# Mutational analysis of a nanobody designed against a DUF3710 protein

The target was the DUF3710 domain-containing protein from an Actinomycetota bacterium.

Target sequence: MLAYGNSKSAPIDRVSAGPFDSSEVIEIKPLVDFGALQIPIREDVTLKLEVEEASSRIVALTVEHQGSSLQLQAFSAPGSEGIWHEIRAALEHSIQSQNGKTETVIGPLGPELNAQIPTRDGGFRLAKFIGVDGPKWFLRGVISGLALADTLAMTYMIDIFRSVVVMRGPSPMPPKELLQLVAPAAAKKALS

Starting nanobody, numbered sequentially along the chain: QVQLQESGGGLVQAGGSLRLSCAASGRNFVLIIMGWFRKAPGKEREFVAAINLLDGTEYYADSVKGRFAFSRDNAKNTVYLQMNSLKPEDTAVYYCVALPMLPGTKRQLEYRYYWGQGTQVTVSS

Predicted structure:
């Protein structure tokens, strides 16, 4: 553990190379707007909004590319502190309490959590958790599939994560709240 | 499946104009974004222009602002890119891109990018 406590966890070049806060974007970019998360136009990806069925609330944005998956969520965070170290520790404890395995490694964005998460059928699924603390927000990625075993696929997932623009806005929020996602066209399709 | 058909490319003298079109066809989709990227020999594919079809917002690369403009025919699922004051630096294969919302499930809404085959634009000096 190289860093511990409330310090922000982010690559040194976050402000210039991402992931970005919306206030840090100087030019209007060709982004797909899902509310709190905005994603550049990219080739050969599928974008999926995960919907909590009972509430119809949109809880995550997942980007899929050739057998790899990156699930994205952004959370409110204190302005002067980061929450990734705390969130990562909580994830580690939760996975281990379910008899899973975890390993903290240092990646291009800072600390990451590799996980083997037990499934009901006696097997397990593999995932990598990544995170970056930004201005009053925390962006989490969960990577699965081919990228866990293929360096080029992993680089592509990290590039997508870094391209994200987080729309936090100036309004006060309690910490650790999921920032709201919005489904473009879903309301229009439902009305027509 | 959504399919894109580009047209309108060709050879033009510097200072001239061309109009690209891109028509989307298929079933069970709602278009969110349509746009254009271009690829010149020895260069990476670069963004040219895009339109958000839901609210009409248009985006242009700095290199084309003031020279290129969108129009659209929603009944035909078609966008047009009027390219004026063309320069030799605009020479490239132009690719249409579209982002439709596809049929999903109660638990997932799906958006997938589709790309055309490209149309050549050549600007001679």
């Amino acid at each position: 553990m190289l860093a511990y406590g409330n310090s922000k966890s982010a690559p040194i070049d976050r402000v210039s190379a991402g992931p970005f806060d919306s206030s840090e974007v100087i030019e209007i970019k060709p982004l797909v707007d899902f509310g709190a998360l905005q994603i550049p136009i990219r080739e050969d990806v599928t974008l999926k909004l995960e919907v909590e069925e009972a509430s119809s609330r949109i809880v995550a944005l997942t980007v899929e590319h050739q057998g790899s998956s990156l699930q994205l969520q952004a959370f409110s965070a204190p302005g002067s502190e980061g929450i990734w170290h705390e969130i990562r520790a909580a994830l580690e404890h939760s996975i281990q309490s379910q008899n899973g395995k975890t390993e903290t490694v240092i990646g291009p964005l800072g600390p990451e959590l590799n996980a083997q998460i037990p499934t009901r059928d006696g097997g397990f699924r593999l995932a990598k958790f990544i995170g970056v603390d930004g201005p009053k927000w925390f962006l989490r990625g969960v990577i699965s599939g081919l990228a866990l075993a293929d360096t080029l696929a992993m680089t592509y997932m990290i590039d997508i994560f870094r391209s994200v623009v987080v729309m936090r806005g100036p309004s006060p929020m309690p910490p650790k709240e999921l920032l709201q996602l919005v489904a473009p066209a879903a309301a229009k399709k439902a009305l027509s | 499946q959504v399919q894109l058909q580009e047209s309108g490319g060709g050879l033009v003298q510097a200072g001239g104009s061309l109009r690209l079109s891109c028509a989307a066809s298929g079933r069970n989709f709602v278009l969110i974004i349509m746009g254009w990227f271009r690829k010149a020999p020895g260069k990476e594919r670069e963004f040219v222009a895009a339109i958000n079809l839901l609210d009409g917002t248009e985006y242009y690369a700095d290199s084309v602002k003031g020279r290129f403009a969108f129009s659209r025919d929603n009944a035909k699922n078609t966008v047009y890119l009027q390219m004026n004051s063309l320069k030799p630096e605009d020479t490239a294969v132009y690719y249409c891109v579209a982002l439709p919302m596809l049929p999903g499930t109660k638990r997932q809404l799906e958006y997938r990018y589709y790309w055309g085959q490209g149309t050549q634009v050549t600007v001679s000096s």

None of these binders was made or assayed, and all structures and binding effects are predictions.

## 1. Leu54→Gln/Tyr113→Phe

Computed binding went up with Leu54→Gln/Tyr113→Phe, and this mutant became the template for further mutation. In CDR3, Phe113 kept target Ile41 and Val45 and exchanged Arg42 for Val32 and Leu47, nonpolar surroundings that plausibly suited a ring without a hydroxyl. In CDR2, Gln54 gave up leucine's contact with target Pro184 and only grazed Ala185 and Ala186. Neither mutation was examined alone.

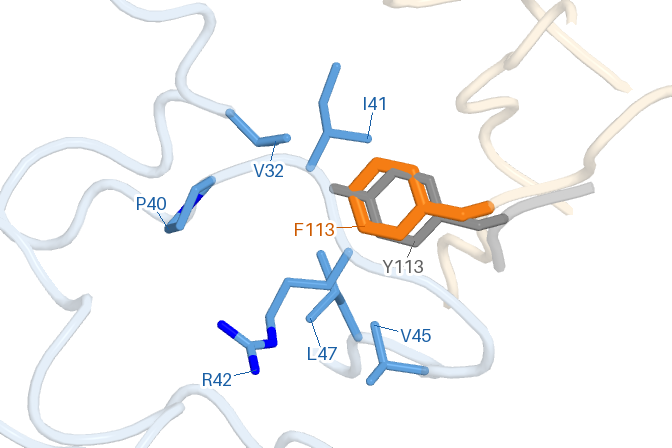
Tyr113→Phe near target Val32, Ile41, Val45 and Leu47, with the old side chain gray, the new one orange and target residues blue. These views use one predicted model apiece and draw its polar contacts as dashes; only those that persist from model to model count as bonds in the text.

## 2. Gln54→Phe/Gln108→Tyr/Phe113→Trp

Gln54→Phe/Gln108→Tyr/Phe113→Trp was predicted to destabilize the complex greatly and was discarded. Trp113 hydrogen-bonded to the target's Arg42 backbone but left Val32, Val45 and Leu47, perhaps because it was too large. Tyr108 lost glutamine's hydrogen bond to target Glu50, and Phe54 made little contact.

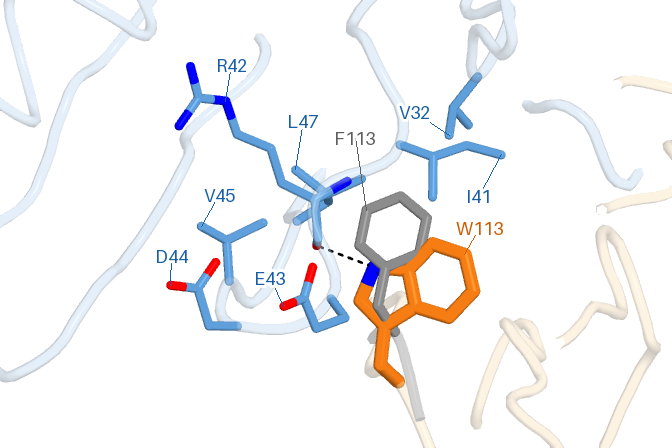
Phe113→Trp with target Val32, Ile41, Arg42, Glu43, Val45 and Leu47.

## 3. Leu99→Asn/Gln108→Gly/Glu110→Asp/Tyr111→Ile

With Leu99→Asn/Gln108→Gly/Glu110→Asp/Tyr111→Ile, computed binding went down sharply, so the template was kept. The mutant could not be placed reliably on the target, leaving its contacts unknown. The replaced residues had covered target Val32, Phe34, Pro184 and much of the stretch from Thr46 to Glu50, which smaller or more polar side chains may have been unable to hold.

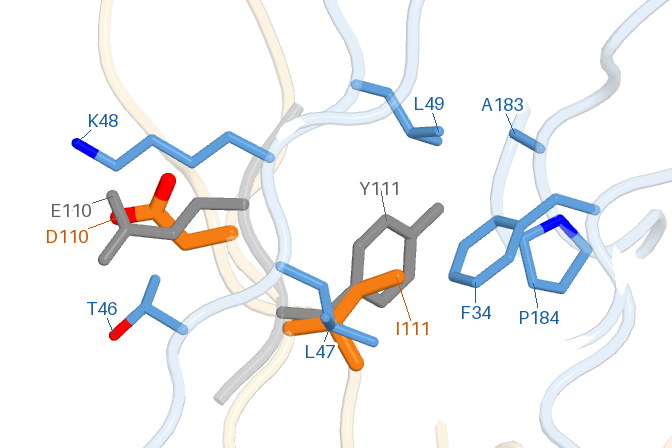
Tyr111→Ile and Glu110→Asp with target Phe34, Thr46, Lys48, Leu49 and Pro184.

## 4. Arg107→Lys/Gln108→Leu/Leu109→Glu/Tyr111→Met

Strong destabilization was predicted for Arg107→Lys/Gln108→Leu/Leu109→Glu/Tyr111→Met, which was not retained. Backbone hydrogen bonds to the target strand survived, and Met111 kept tyrosine's partners. However, Lys107 lost the salt bridge to target Glu53, Leu108 the hydrogen bond to Glu50, and Glu109 the nonpolar contact with Leu49. Backbone pairing apparently needed support from the side chains.

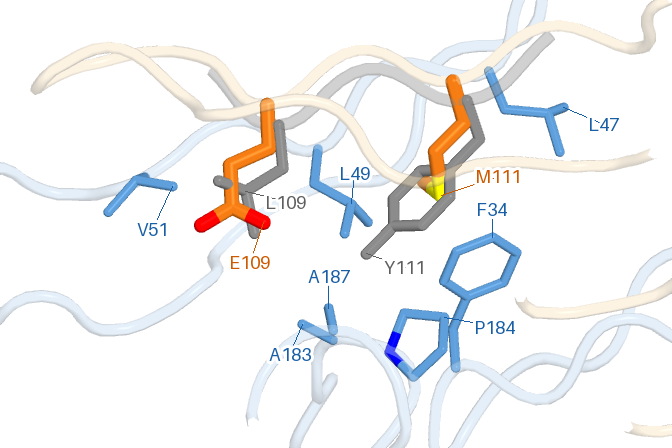
Tyr111→Met and Leu109→Glu with target Phe34, Leu47, Leu49, Val51 and Pro184.

## 5. Val30→Pro/Ile33→Tyr/Gln54→Glu/Arg107→Leu

Val30→Pro/Ile33→Tyr/Gln54→Glu/Arg107→Leu brought computed binding down, and the template stood. Leu107 still lay against target Glu53 but had no charge for a salt bridge, while Pro30 loosened the contact with target Ala186. These losses may have outweighed a new hydrogen bond from Tyr33 to the target's Leu31 backbone and Glu54's closer contact with Ala185.

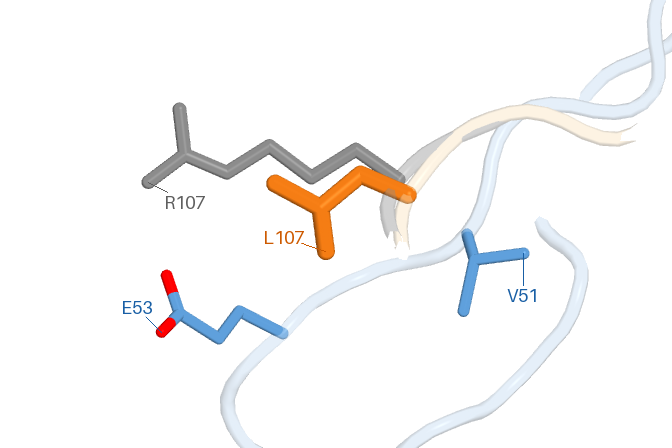
Arg107→Leu with target Val51 and Glu53.

## 6. Val97→Ile/Gln108→Asn

The Val97→Ile/Gln108→Asn pair was predicted to destabilize the complex and was dropped. Ile97 met target Ile41 as valine had. Asn108, one methylene shorter than glutamine, lost the contact with target Lys48 and the hydrogen bond to Glu50, making reduced reach the likelier cause.

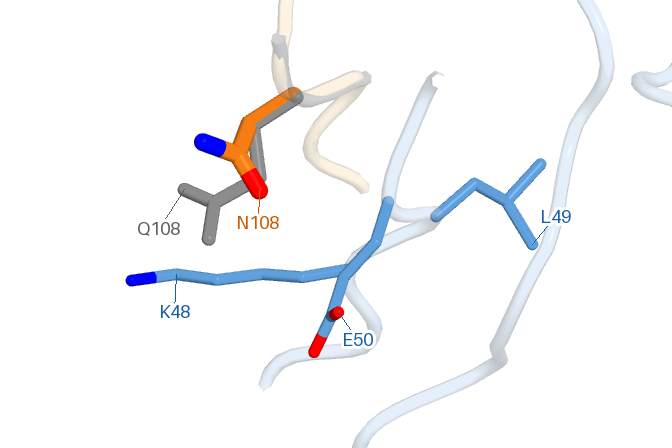
Gln108→Asn with target Lys48, Leu49 and Glu50.

## 7. Met101→Leu/Gln108→Glu

Computed binding was essentially unchanged by Met101→Leu/Gln108→Glu, so the template remained. Glu108 traded the hydrogen bond to target Glu50 for a salt bridge with Lys48, possibly an even exchange. Leu101 reached target Ala187, whereas methionine had lacked a consistent partner.

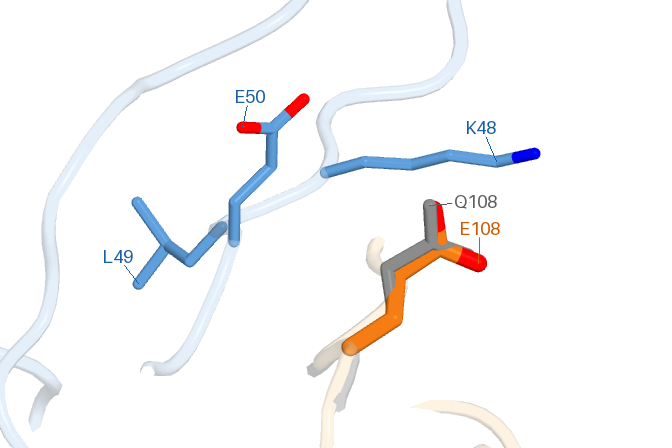
Gln108→Glu with target Lys48, Leu49 and Glu50.

## 8. Pro103→Leu/Thr105→Asn/Leu109→Tyr

Pro103→Leu/Thr105→Asn/Leu109→Tyr was predicted to stabilize the complex and became the template. Leu109 had contacted only target Leu49. Tyr109 kept that contact and its backbone hydrogen bond while extending to Val51, Ile58, Ala183, Ala186 and Lys189. At two previously unengaged positions, Leu103 rested against target Lys189 and the Asn105 backbone hydrogen-bonded to it.

Binder Arg107 lost its bonds to target Val51 and Glu53, but the broader hold on the target's C-terminal segment probably more than compensated.

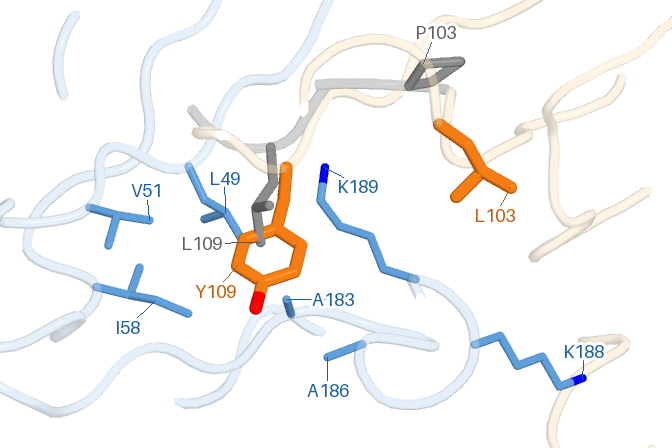
Leu109→Tyr and Pro103→Leu with target Leu49, Val51, Ile58, Ala183, Ala186 and Lys189.

## 9. Gln108→Lys/Glu110→Met

Gln108→Lys/Glu110→Met left computed binding about level and was not adopted. In this template, residue 108 bonded to target Lys189 through its backbone, which lysine also did. Met110 lay against target Thr46 and Lys48 as glutamate had, suggesting that a negative charge was dispensable there.

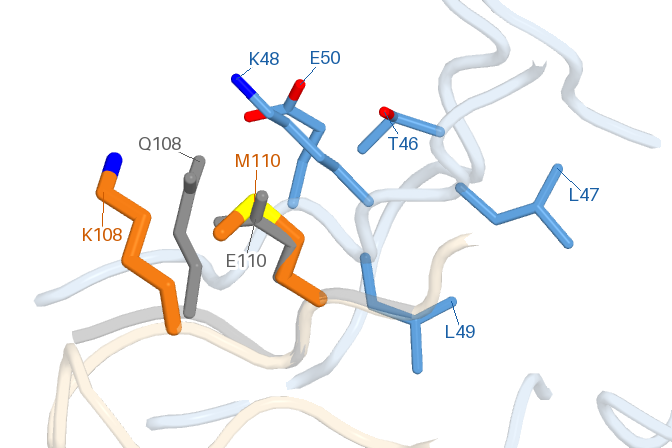
Glu110→Met and Gln108→Lys with target Thr46 through Glu50.

## 10. Met101→Trp/Tyr109→Arg

Computed binding went far down with Met101→Trp/Tyr109→Arg, and the template was retained. Arg109 kept target Leu49 and Ala183 but lost Val51, Ala186 and Lys189, consistent with a positive charge fitting poorly among nonpolar residues and beside a lysine. Trp101 lost methionine's contacts with target Ala185 and Lys189. Binder residues 103, 105 and 108 also released Lys189.

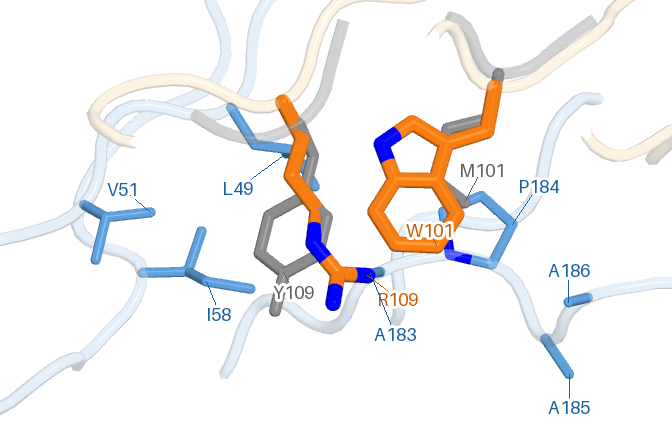
Tyr109→Arg and Met101→Trp with target Leu49, Val51 and Ala183 through Ala186.

## 11. Asn28→Gly/Val30→Ile/Pro100→Val/Lys106→Pro

With Asn28→Gly/Val30→Ile/Pro100→Val/Lys106→Pro, computed binding went up, giving a new template. In CDR1, the larger Ile30 added target Lys189 to valine's contact with Lys188. Binder Gln54 gained a hydrogen bond to Lys188 and Arg107 recovered its salt bridge, although Tyr109 lost target Ile58 and Phe113 lost a backbone bond to Val45. The other mutated positions had little or no target contact before or after, so any contribution may have come through loop shape.

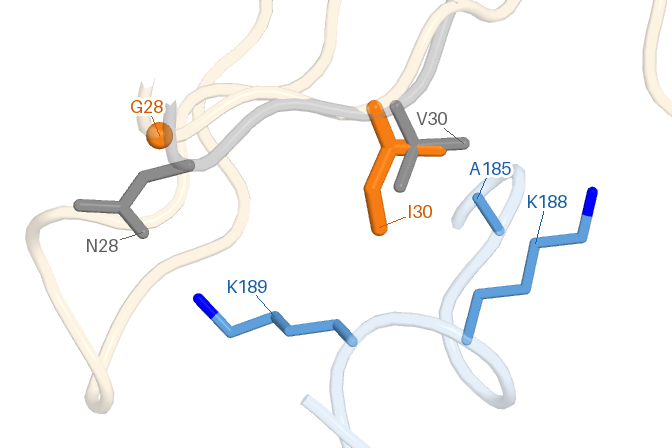
Val30→Ile and Asn28→Gly with target Ala185, Lys188 and Lys189.

## 12. Ile30→Leu/Ile33→Val

Ile30→Leu/Ile33→Val was predicted to destabilize the complex and was set aside. Leu30 preserved the contacts with target Lys188 and Lys189, but the shorter Val33 lost Val32 and only brushed Ile41. That gap, or the accompanying loss of binder Arg107's salt bridge, could explain the decline.

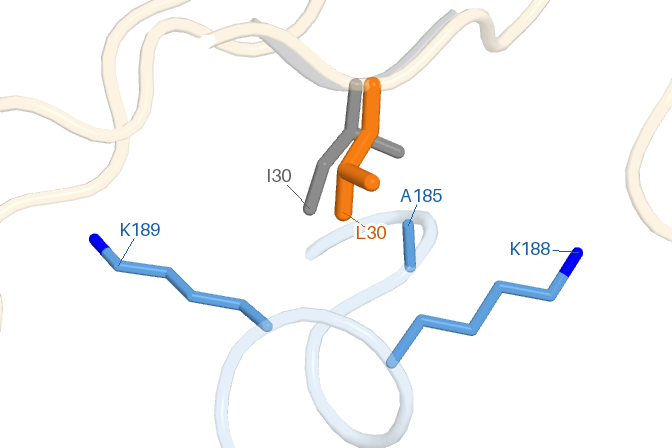
Ile30→Leu with target Ala185, Lys188 and Lys189.

## 13. Arg112→Met/Phe113→Glu

Arg112→Met/Phe113→Glu sent computed binding steeply down, leaving the template in place. Glu113 bonded to the target's Arg42 backbone but abandoned Val32, Val45 and Leu47, as might be expected of a carboxylate at a hydrophobic patch. Met112 lost arginine's hydrogen bond to target Thr46, and binder Arg107's salt bridge also disappeared.

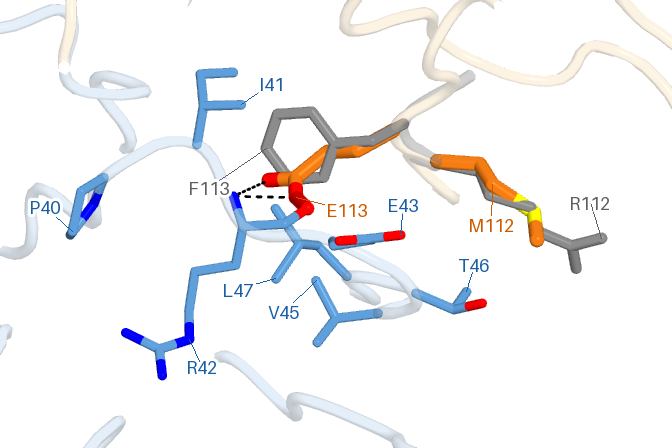
Phe113→Glu and Arg112→Met with target Ile41, Arg42, Val45, Thr46 and Leu47.

## 14. Arg107→Asp/Tyr111→Phe

Destabilization was predicted for Arg107→Asp/Tyr111→Phe, which was not carried forward. Asp107, bearing the same charge as target Glu53, lost the salt bridge. Phe111 kept the ring's contacts and added target Ala187, but lost the hydrogen bond to the Pro184 backbone, presumably for lack of a hydroxyl. Binder Ile30 and Gln54 also disengaged from target Lys188, and these effects could not be separated.

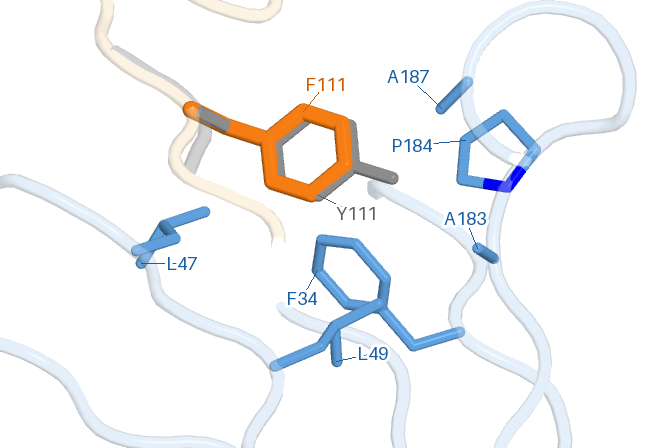
Tyr111→Phe with target Phe34, Leu47, Leu49, Pro184 and Ala187.

## 15. Gln54→Gly/Met101→Leu/Phe113→Tyr

After Gln54→Gly/Met101→Leu/Phe113→Tyr, computed binding went down, and the template was kept. The nanobody shifted on the target, with Tyr113 bonding to the Arg42 backbone and losing Val32 and Leu47. Gly54 exchanged the hydrogen bond to target Lys188 for a backbone bond to Lys189, while Leu101 lost target Ala185 and Lys189. Reduced nonpolar contact was a plausible cause.

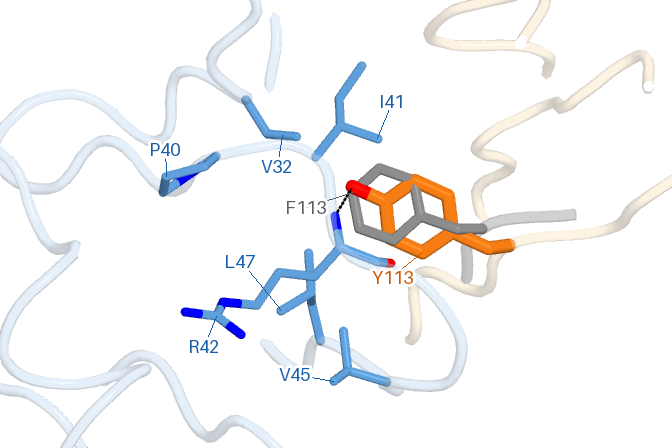
Phe113→Tyr with target Val32, Ile41, Arg42, Val45 and Leu47.

## Final design and predicted preferences

Mutant 11 was the best design overall, with computed binding far above that of the starting nanobody. It combined the mutations of mutants 1, 8 and 11.

Final sequence: QVQLQESGGGLVQAGGSLRLSCAASGRGFILIIMGWFRKAPGKEREFVAAINLQDGTEYYADSVKGRFAFSRDNAKNTVYLQMNSLKPEDTAVYYCVALVMLLGNPRQYEYRFYWGQGTQVTVSS

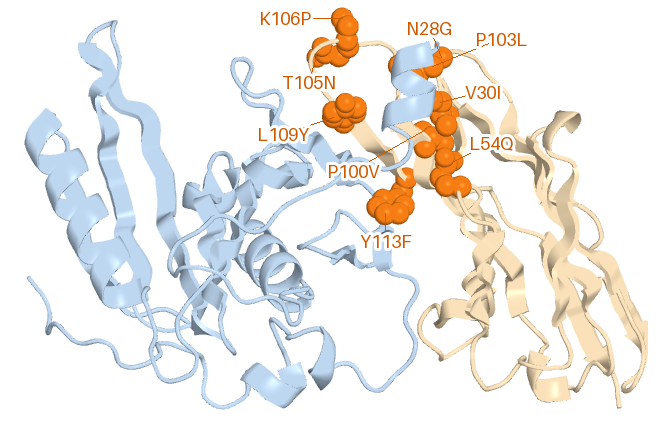
The final complex, with the target pale blue, the binder pale orange and side chains that differ from the start as orange spheres.

Because mutations were made in groups, preferences at single positions remained inferences. The predictions favored a CDR3 that paired its backbone with target Leu47 and Leu49 and covered the adjacent nonpolar surface with aromatic rings. Binder Tyr109 and Tyr111 bridged that strand and the target's C-terminal segment, while Phe113 occupied the patch formed by target Val32, Ile41, Val45 and Leu47.

Around this core, they favored nonpolar Ile30, Met101 and Leu103 against target Lys189, and Ile33 against target Val32. Polar support came from binder Gln54, Arg107 and Arg112, paired with target Lys188, Glu53 and Thr46, respectively. Binder position 108 tolerated glutamate or lysine, and 110 tolerated methionine.

The predictions argued against charged residues at binder positions 109 and 113, tryptophan or tyrosine at 113, shorter side chains at 33 and 108, and replacement of Arg107 or Tyr111.